Design review of a nanobody against the chaperone NapD

The surface of NapD covered by this binder consisted mostly of β-strands and their adjoining loops, with aliphatic and aromatic side chains lying among polar and charged ones. The binder was a 125-residue nanobody (VHH).

Target sequence: MNLCSMVLNARPAQAAAVRTRLEAIEGVEVHAVSDTGRLVLTLEHPDRTYYAETMMQMHNVAGVLSAALIYEFHDEQEVTQKEVSQ

Starting binder sequence: QVQLVESGGGSVQAGGSLRLSCAASGQILRIIIAGWFRQAPGKEREGVAALLPSGGSTYYADSVKGRFTVSLDNAKNTVYLQMNSLKPEDTALYYCAAIIIYRAGSPGEEAYLYWGQGTQVTVSA

Here is the predicted structure of the unmutated complex.
Amino acid sequence: MNLCSMVLNARPAQAAAVRTRLEAIEGVEVHAVSDTGRLVLTLEHPDRTYYAETMMQMHNVAGVLSAALIYEFHDEQEVTQKEVSQ
Amino acid sequence: QVQLVESGGGSVQAGGSLRLSCAASGQILRIIIAGWFRQAPGKEREGVAALLPSGGSTYYADSVKGRFTVSLDNAKNTVYLQMNSLKPEDTALYYCAAIIIYRAGSPGEEAYLYWGQGTQVTVSA
Repeated sequence: MNLCSMVLNARPAQAAAVRTRLEAIEGVEVHAVSDTGRLVLTLEHPDRTYYAETMMQMHNVAGVLSAALIYEFHDEQEVTQKEVSQ
Repeated sequence: QVQLVESGGGSVQAGGSLRLSCAASGQILRIIIAGWFRQAPGKEREGVAALLPSGGSTYYADSVKGRFTVSLDNAKNTVYLQMNSLKPEDTALYYCAAIIIYRAGSPGEEAYLYWGQGTQVTVSA
């Protein structure tokens, strides 16, 4: 599993539309949208290639003015626990 | 305005334990994500642990998994890092960082990234 958290900025008037575009991306959850157009999100996905490509494309989402990475984590042991229980 | 203040750092022998605290003060409506970074001398800053309060999910760097535990006391707006089985390579300046929603005034909520000043952890061989 791969996780990052990001803060994106959009114009306040566009923030709702930007949220909708971001939430359409697999693995993205928007946790907050401020009155100043800040969007706080996480991207979580098991596929490292998809995760990396998606993270790099965040600033290209229509209406996104800037993107800043806050946390980044990778955890491969989740799959091992599932296989043990079978 | 919000402030993050770390405490609990210090010197300890290898195999020992420390508990770091990060208290958030001010007009806090909600902590969205909170966690810890560290920076050792001559190295890049790295993420150590993070917690998402809404889902209770926790995340750890591979180097600390099984030894460190991140937690949050919502009543105190305080993020903790319990560090067990400490190793000399854990020696670093530890920072807490949080994205916090607060009310700046009418009409809106404001979301900002806050950093603490850092607390030193030194682990002797």

Structures were computed rather than measured, as was each verdict on whether a change strengthened, weakened or preserved binding. Residues are numbered sequentially along each chain, without an antibody numbering scheme. Each round applied substitutions to the baseline, meaning the best design up to that point.

Round 1. Per the model, binding after P53V in CDR2 moved sharply upward from the starting design. With proline the binder had no reliable placement on NapD, whereas with valine it settled into one, although V53 made no lasting contact with the target. The benefit may have been indirect: proline restricts the backbone, and replacing it could have let CDR2 position its other side chains. P53V was carried forward.

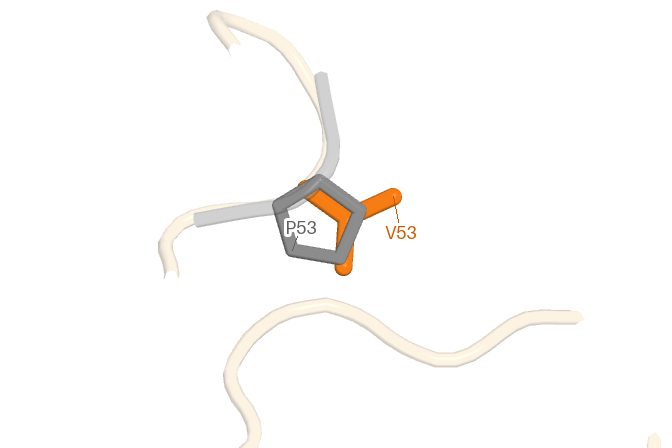
P53V is shown with the old binder laid onto the new pose, the old side chain gray and the new one orange, while target residues, blue in close-ups, are too distant to appear. The close-ups each come from a single predicted structure, whose polar contacts are dashed; the text follows the consensus of the predictions, so the two can differ.

Round 2. Introduced together, Y59H in CDR2 and I99V in CDR3 were a predicted improvement for binding. Histidine kept the tyrosine's packing against target M1, L3, E44 and F73 and its hydrogen bond to E44, but no longer reached target D75. The shorter valine stayed on target Y71 and left I70. The binder also shifted, losing contacts that included a salt bridge from its K65 to target D75. These losses did not explain the gain, and neither substitution was tested alone. Both entered the baseline.

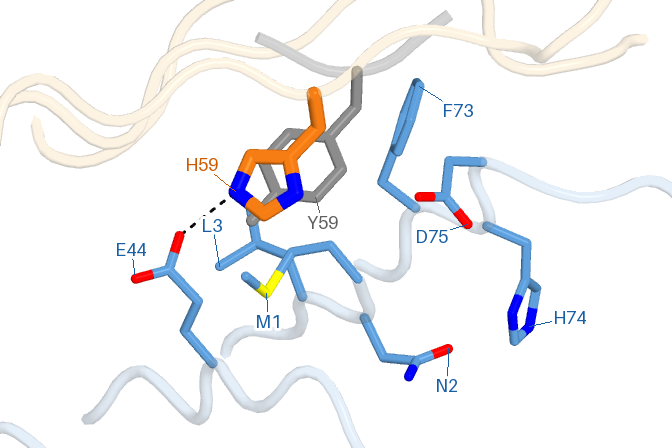
Y59H is shown with target residues including M1, L3, E44, F73 and D75.

Round 3. With I32Y in CDR1 and Y112K in CDR3, the modelled interaction was severely undermined. Binder I32 had rested against target H31, while binder Y112 had no consistent partner, and the variant could not be placed with confidence. Tyrosine may have been too bulky at position 32, or CDR3 may have needed the ring at 112 to hold its shape. The pair was discarded.

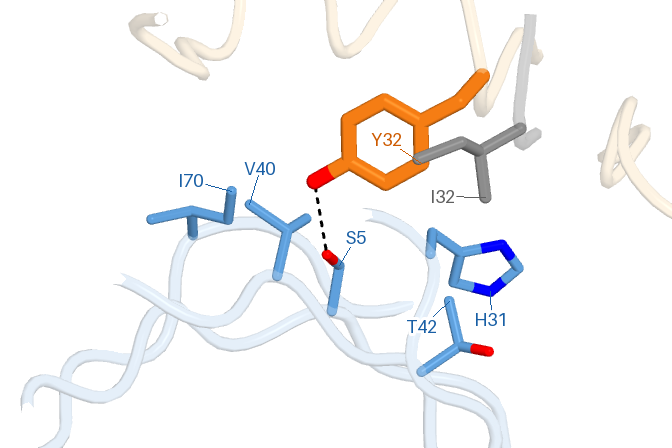
I32Y is shown with target S5, H31, V40, T42 and I70.

Round 4. The variant carrying A50M and L52S in CDR2 and A111F in CDR3 had a predicted affinity far below the baseline's. Binder A50 had packed against target F73, L52 against target T42 and E44, and A111 against target V40. No dependable binding mode remained. Enlarging two alanines could have crowded the interface, and shortening the leucine could have left a gap, but these effects could not be separated. None was kept.

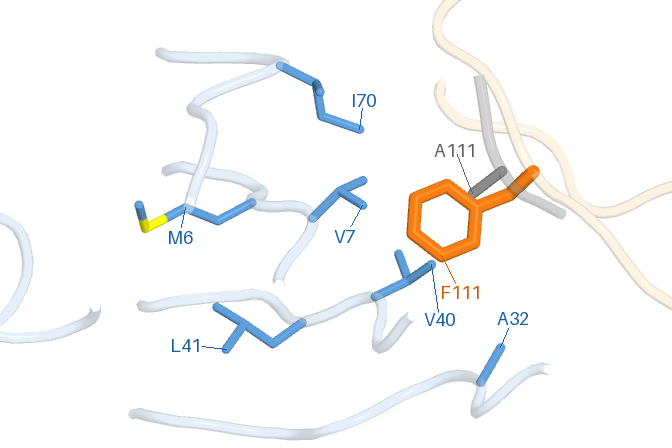
A111F is shown on the earlier design's pose, with target residues including V7, A32, V40 and I70.

Round 5. Once I101R and G108F were made in CDR3, binding was expected to decrease. Isoleucine had packed against target H31, whereas arginine hydrogen-bonded to that residue's backbone and lay against target A32. Binder R30 lost its own bond to the H31 backbone, so the new bond may merely have displaced an old one. Phenylalanine only grazed target D35, much as glycine had grazed S34 and D35. The baseline stood.

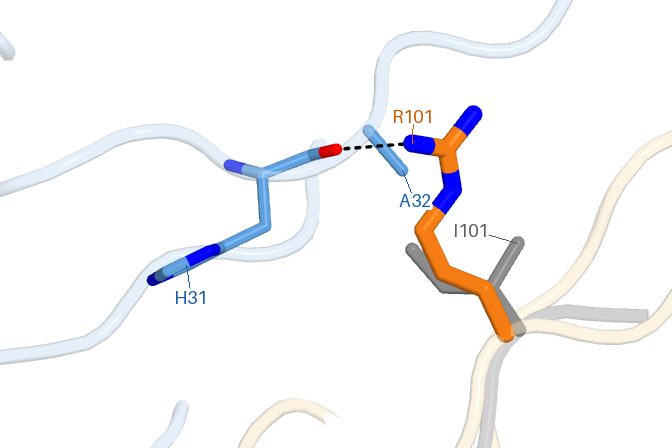
I101R is shown beside target H31 and A32.

Round 6. According to the model, binding after S54G in CDR2 moved downward. Serine had formed a hydrogen bond with target E29, and glycine made no persistent contact. A hydroxyl is a good donor to a carboxylate, so its removal was the likeliest cause, perhaps compounded by a more flexible loop. Serine was retained.

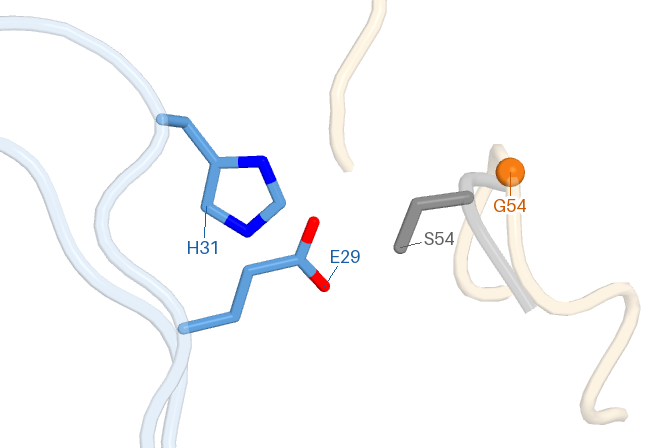
S54G is shown with target E29 and H31.

Round 7. Introduced into CDR3, G108T was computed to be neutral for binding. Glycine had only brushed target S34 and D35, and threonine found no regular partner. With so little contact to lose, the position appeared peripheral to the interface. The baseline kept glycine.

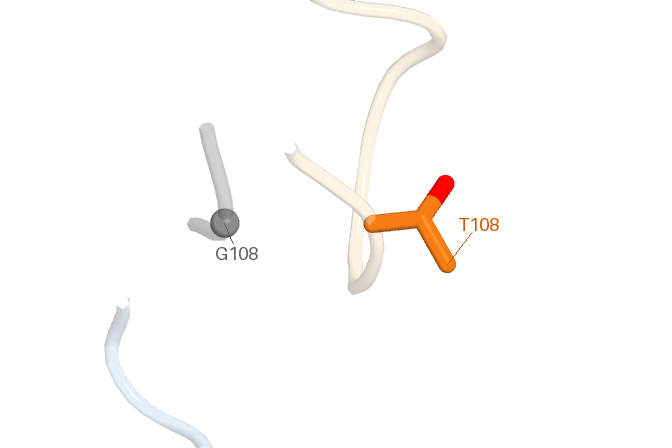
G108T is shown with the old binder laid onto the new pose and no target residue near enough to draw.

Round 8. Owing to A50S and L52N in CDR2, together with L113I in CDR3, the predicted interaction was weakened. Serine stayed against target F73 and added a hydrogen bond to target Y71. Asparagine traded the leucine's packing on target T42 and E44 for contact with L3 and a hydrogen bond to E44, while isoleucine remained on Y71. Binder F37 and V99 also gained contacts with target F73 and I70, respectively. The added contacts did not account for the decline, though burying polar groups may have cost more than their bonds returned. The set was dropped.

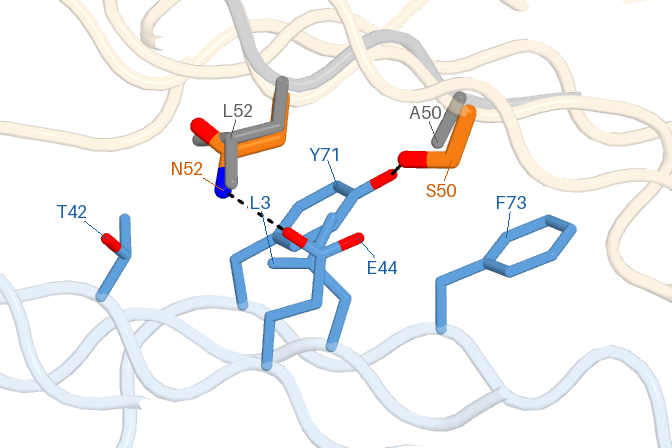
L52N and A50S are shown with target L3, T42, E44, Y71 and F73.

Round 9. The S57V variant, altered in CDR2, had lower predicted affinity than the baseline. The serine's hydrogen bond to target E44 disappeared, and valine made no stable contact in its place. A wholly nonpolar side chain was probably a poor neighbor for that carboxylate. The substitution was not adopted.

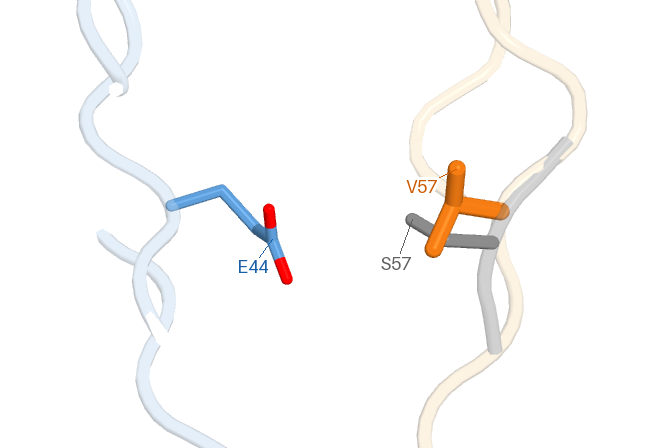
S57V is shown beside target E44.

Round 10. With P107R in CDR3, binding was expected to stay about level with the baseline. Proline had packed against target D35, whereas arginine only skimmed it and formed no salt bridge despite the opposite charge. Binder E110 also lost its salt bridge to target R38, which suggested that neither original contact was essential. The baseline was unchanged.

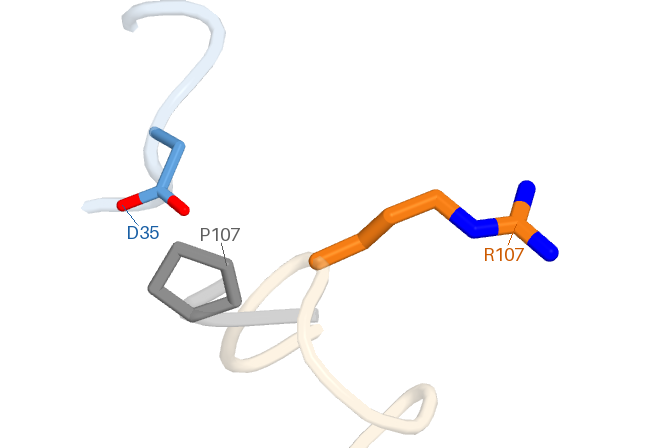
P107R is shown beside target D35.

Round 11. In the model, binding after S57T in CDR2 plus I101Y and P107D in CDR3 moved upward. Tyrosine lay against target A32 and V40, in place of the isoleucine's contact with H31. Binder I32 also reached target V40, and binder V99 reached target S5. Threonine kept a hydroxyl but lost the hydrogen bond to target E44, and aspartate exchanged packing on target D35 for a glancing contact with T36. Binder L52 left target E44, and the salt bridge from binder E110 to target R38 was lost. Fuller coverage of the nonpolar surface around target V40 plausibly outweighed these losses, although no substitution could be credited alone. All three were carried forward.

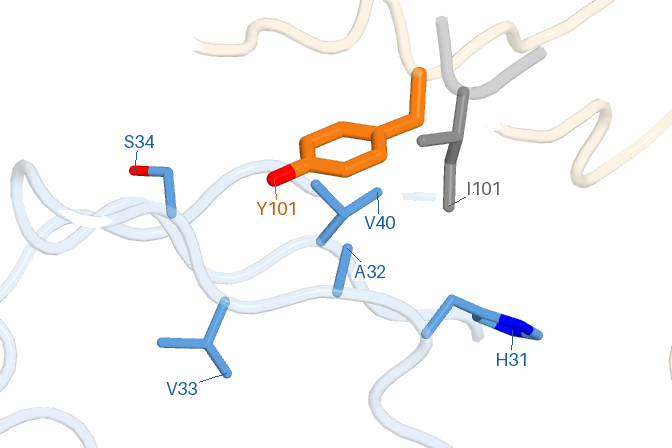
I101Y is shown with target H31, A32, V33, S34 and V40.

Round 12. Introduced into the new baseline, L52I in CDR2 and L113F in CDR3 were a large predicted setback. The leucines had packed against target T42 and Y71, respectively, and without them the binder had no well-defined position. Both replacements were still hydrophobic, so shape was the probable difficulty, whether the branching near the backbone at 52 or the larger ring at 113. Both leucines stayed.

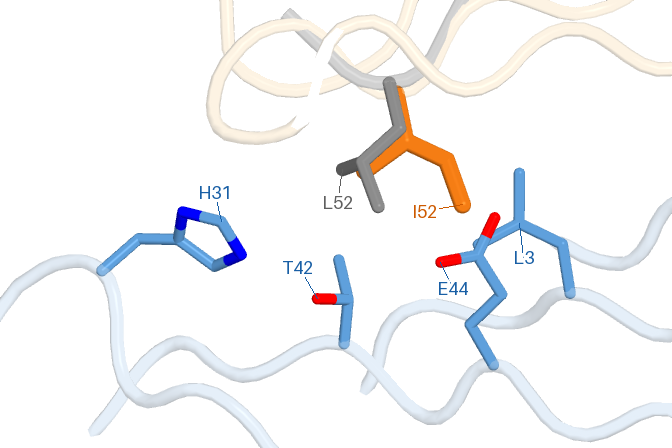
L52I is shown on the earlier design's pose, with target L3, H31, T42 and E44.

Round 13. Due to A50M and S54M in CDR2, the computed interaction was greatly weakened. Alanine had sat against target F73 and serine had bonded to target E29, but the variant yielded no trustworthy complex. Methionine could not stand in for the hydroxyl at 54, whose removal had already been unfavorable in round 6, and may have been too long at 50. Neither substitution was kept.

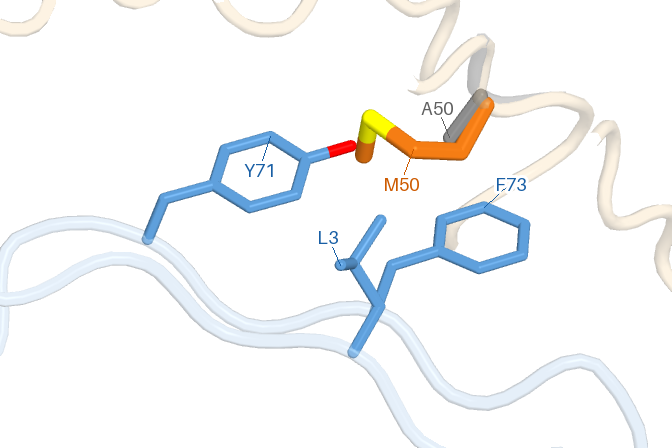
A50M is shown on the earlier design's pose, with target L3, Y71 and F73.

Round 14. For the variant with A50V alone, predicted affinity fell far below the baseline's. Where alanine had fitted against target F73, two more carbons were enough to leave the binder without a reliable placement. This pointed to a tight space at position 50, consistent with both methionine variants and with the milder decline of the variant containing serine. Alanine was retained.

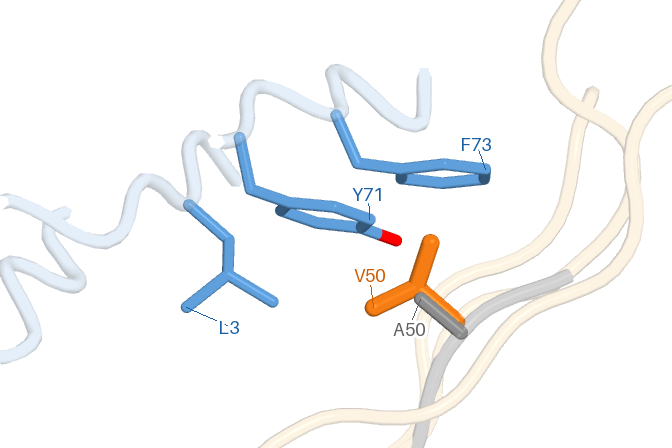
A50V is shown on the earlier design's pose, with target L3, Y71 and F73.

Round 15. Once T57H and the reversion H59Y were made in CDR2, binding was expected to remain roughly level. Histidine at 57 packed against target E44 and hydrogen-bonded to it, where threonine had hardly reached. Tyrosine at 59 preserved the contacts with target M1, E44 and F73, including the hydrogen bond, and added L3 and D75. The extra contacts brought no evident net benefit, and the baseline stood.

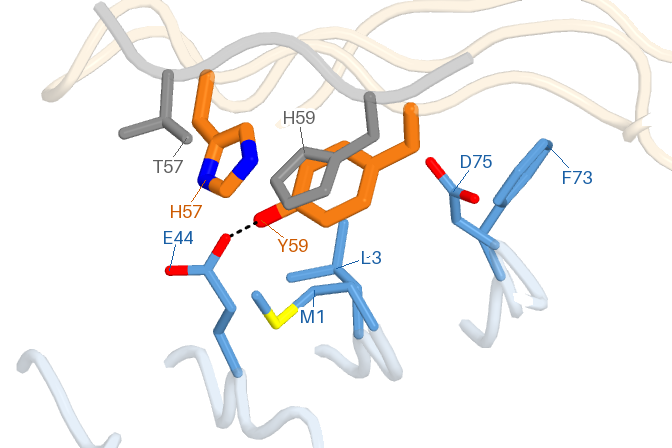
H59Y and T57H are shown with target M1, L3, E44, F73 and D75.

Round 16. Per the model, binding after D107F, E110L and A111L in CDR3 moved steeply downward. Phenylalanine lost the aspartate's faint contact with target T36, and leucine at 110 only brushed target R38, as glutamate had. Leucine at 111 kept the alanine's contact with target V40 and added V7, but binder I32 came away from V40. The larger residue may have disturbed the packing there, or replacing two charges with hydrophobic groups may have altered the loop. The set was rejected.

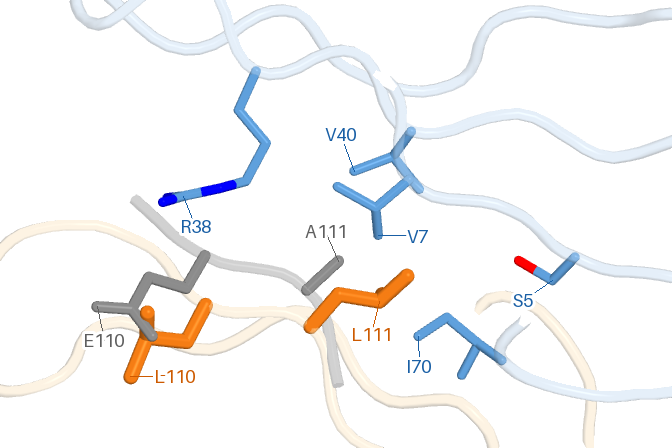
A111L and E110L are shown with target S5, V7, R38, V40 and I70.

Round 17. Introduced together, T57S in CDR2 and D107G in CDR3 were predicted to be about neutral. Serine restored the hydrogen bond to target E44, while glycine gave up the marginal contact with target T36. Unless opposing effects cancelled, either hydroxyl side chain served at 57 and the aspartate contributed little. The baseline was kept.

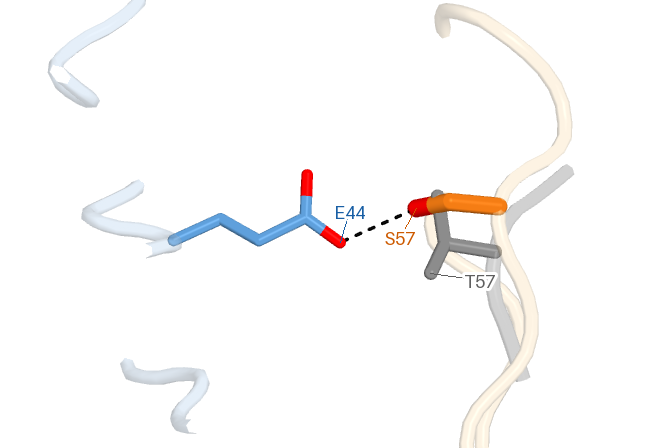
T57S is shown beside target E44.

The best design overall came from round 11 and carried P53V, S57T, Y59H, I99V, I101Y and P107D. It had a confidently modelled interface and far better predicted binding than the start.

Final binder sequence: QVQLVESGGGSVQAGGSLRLSCAASGQILRIIIAGWFRQAPGKEREGVAALLVSGGTTHYADSVKGRFTVSLDNAKNTVYLQMNSLKPEDTALYYCAAVIYYRAGSDGEEAYLYWGQGTQVTVSA

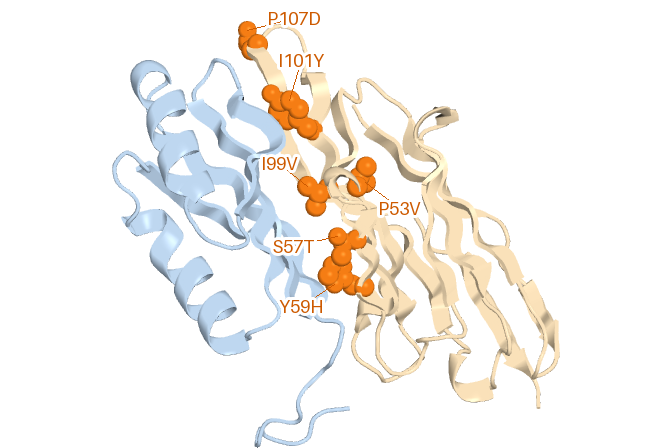
The whole final complex is shown with the target pale blue, the binder pale orange and the side chains that differ from the start as orange spheres.

The predictions favored closely fitted, largely nonpolar cover over the NapD strands. Binder I33, F37, V99 and L113 gathered around target Y71, while binder I32, Y101 and A111 covered target V40. Binder A50 met target F73, and binder L52 met target T42. Hydrogen bonds supplemented this packing, from binder S54 to target E29, binder H59 to target E44, and binder R30 and D62 to the backbones of target H31 and D75, respectively. Of these binder positions, 30, 33, 37 and 62 were never varied, so their importance rested on the modelled structure alone.

Within the binder, the predictions most directly favored alanine at 50, valine over proline at 53, serine at 54 and a polar side chain at 57. Histidine and tyrosine both appeared workable at 59, and positions 107 and 108 tolerated some change. The clearest things to avoid were added bulk at 50 and loss of polarity at 54 or 57. Larger residues at 32, 111 and 113, and replacements for L52, were also disfavored, though only ever in combination with other substitutions.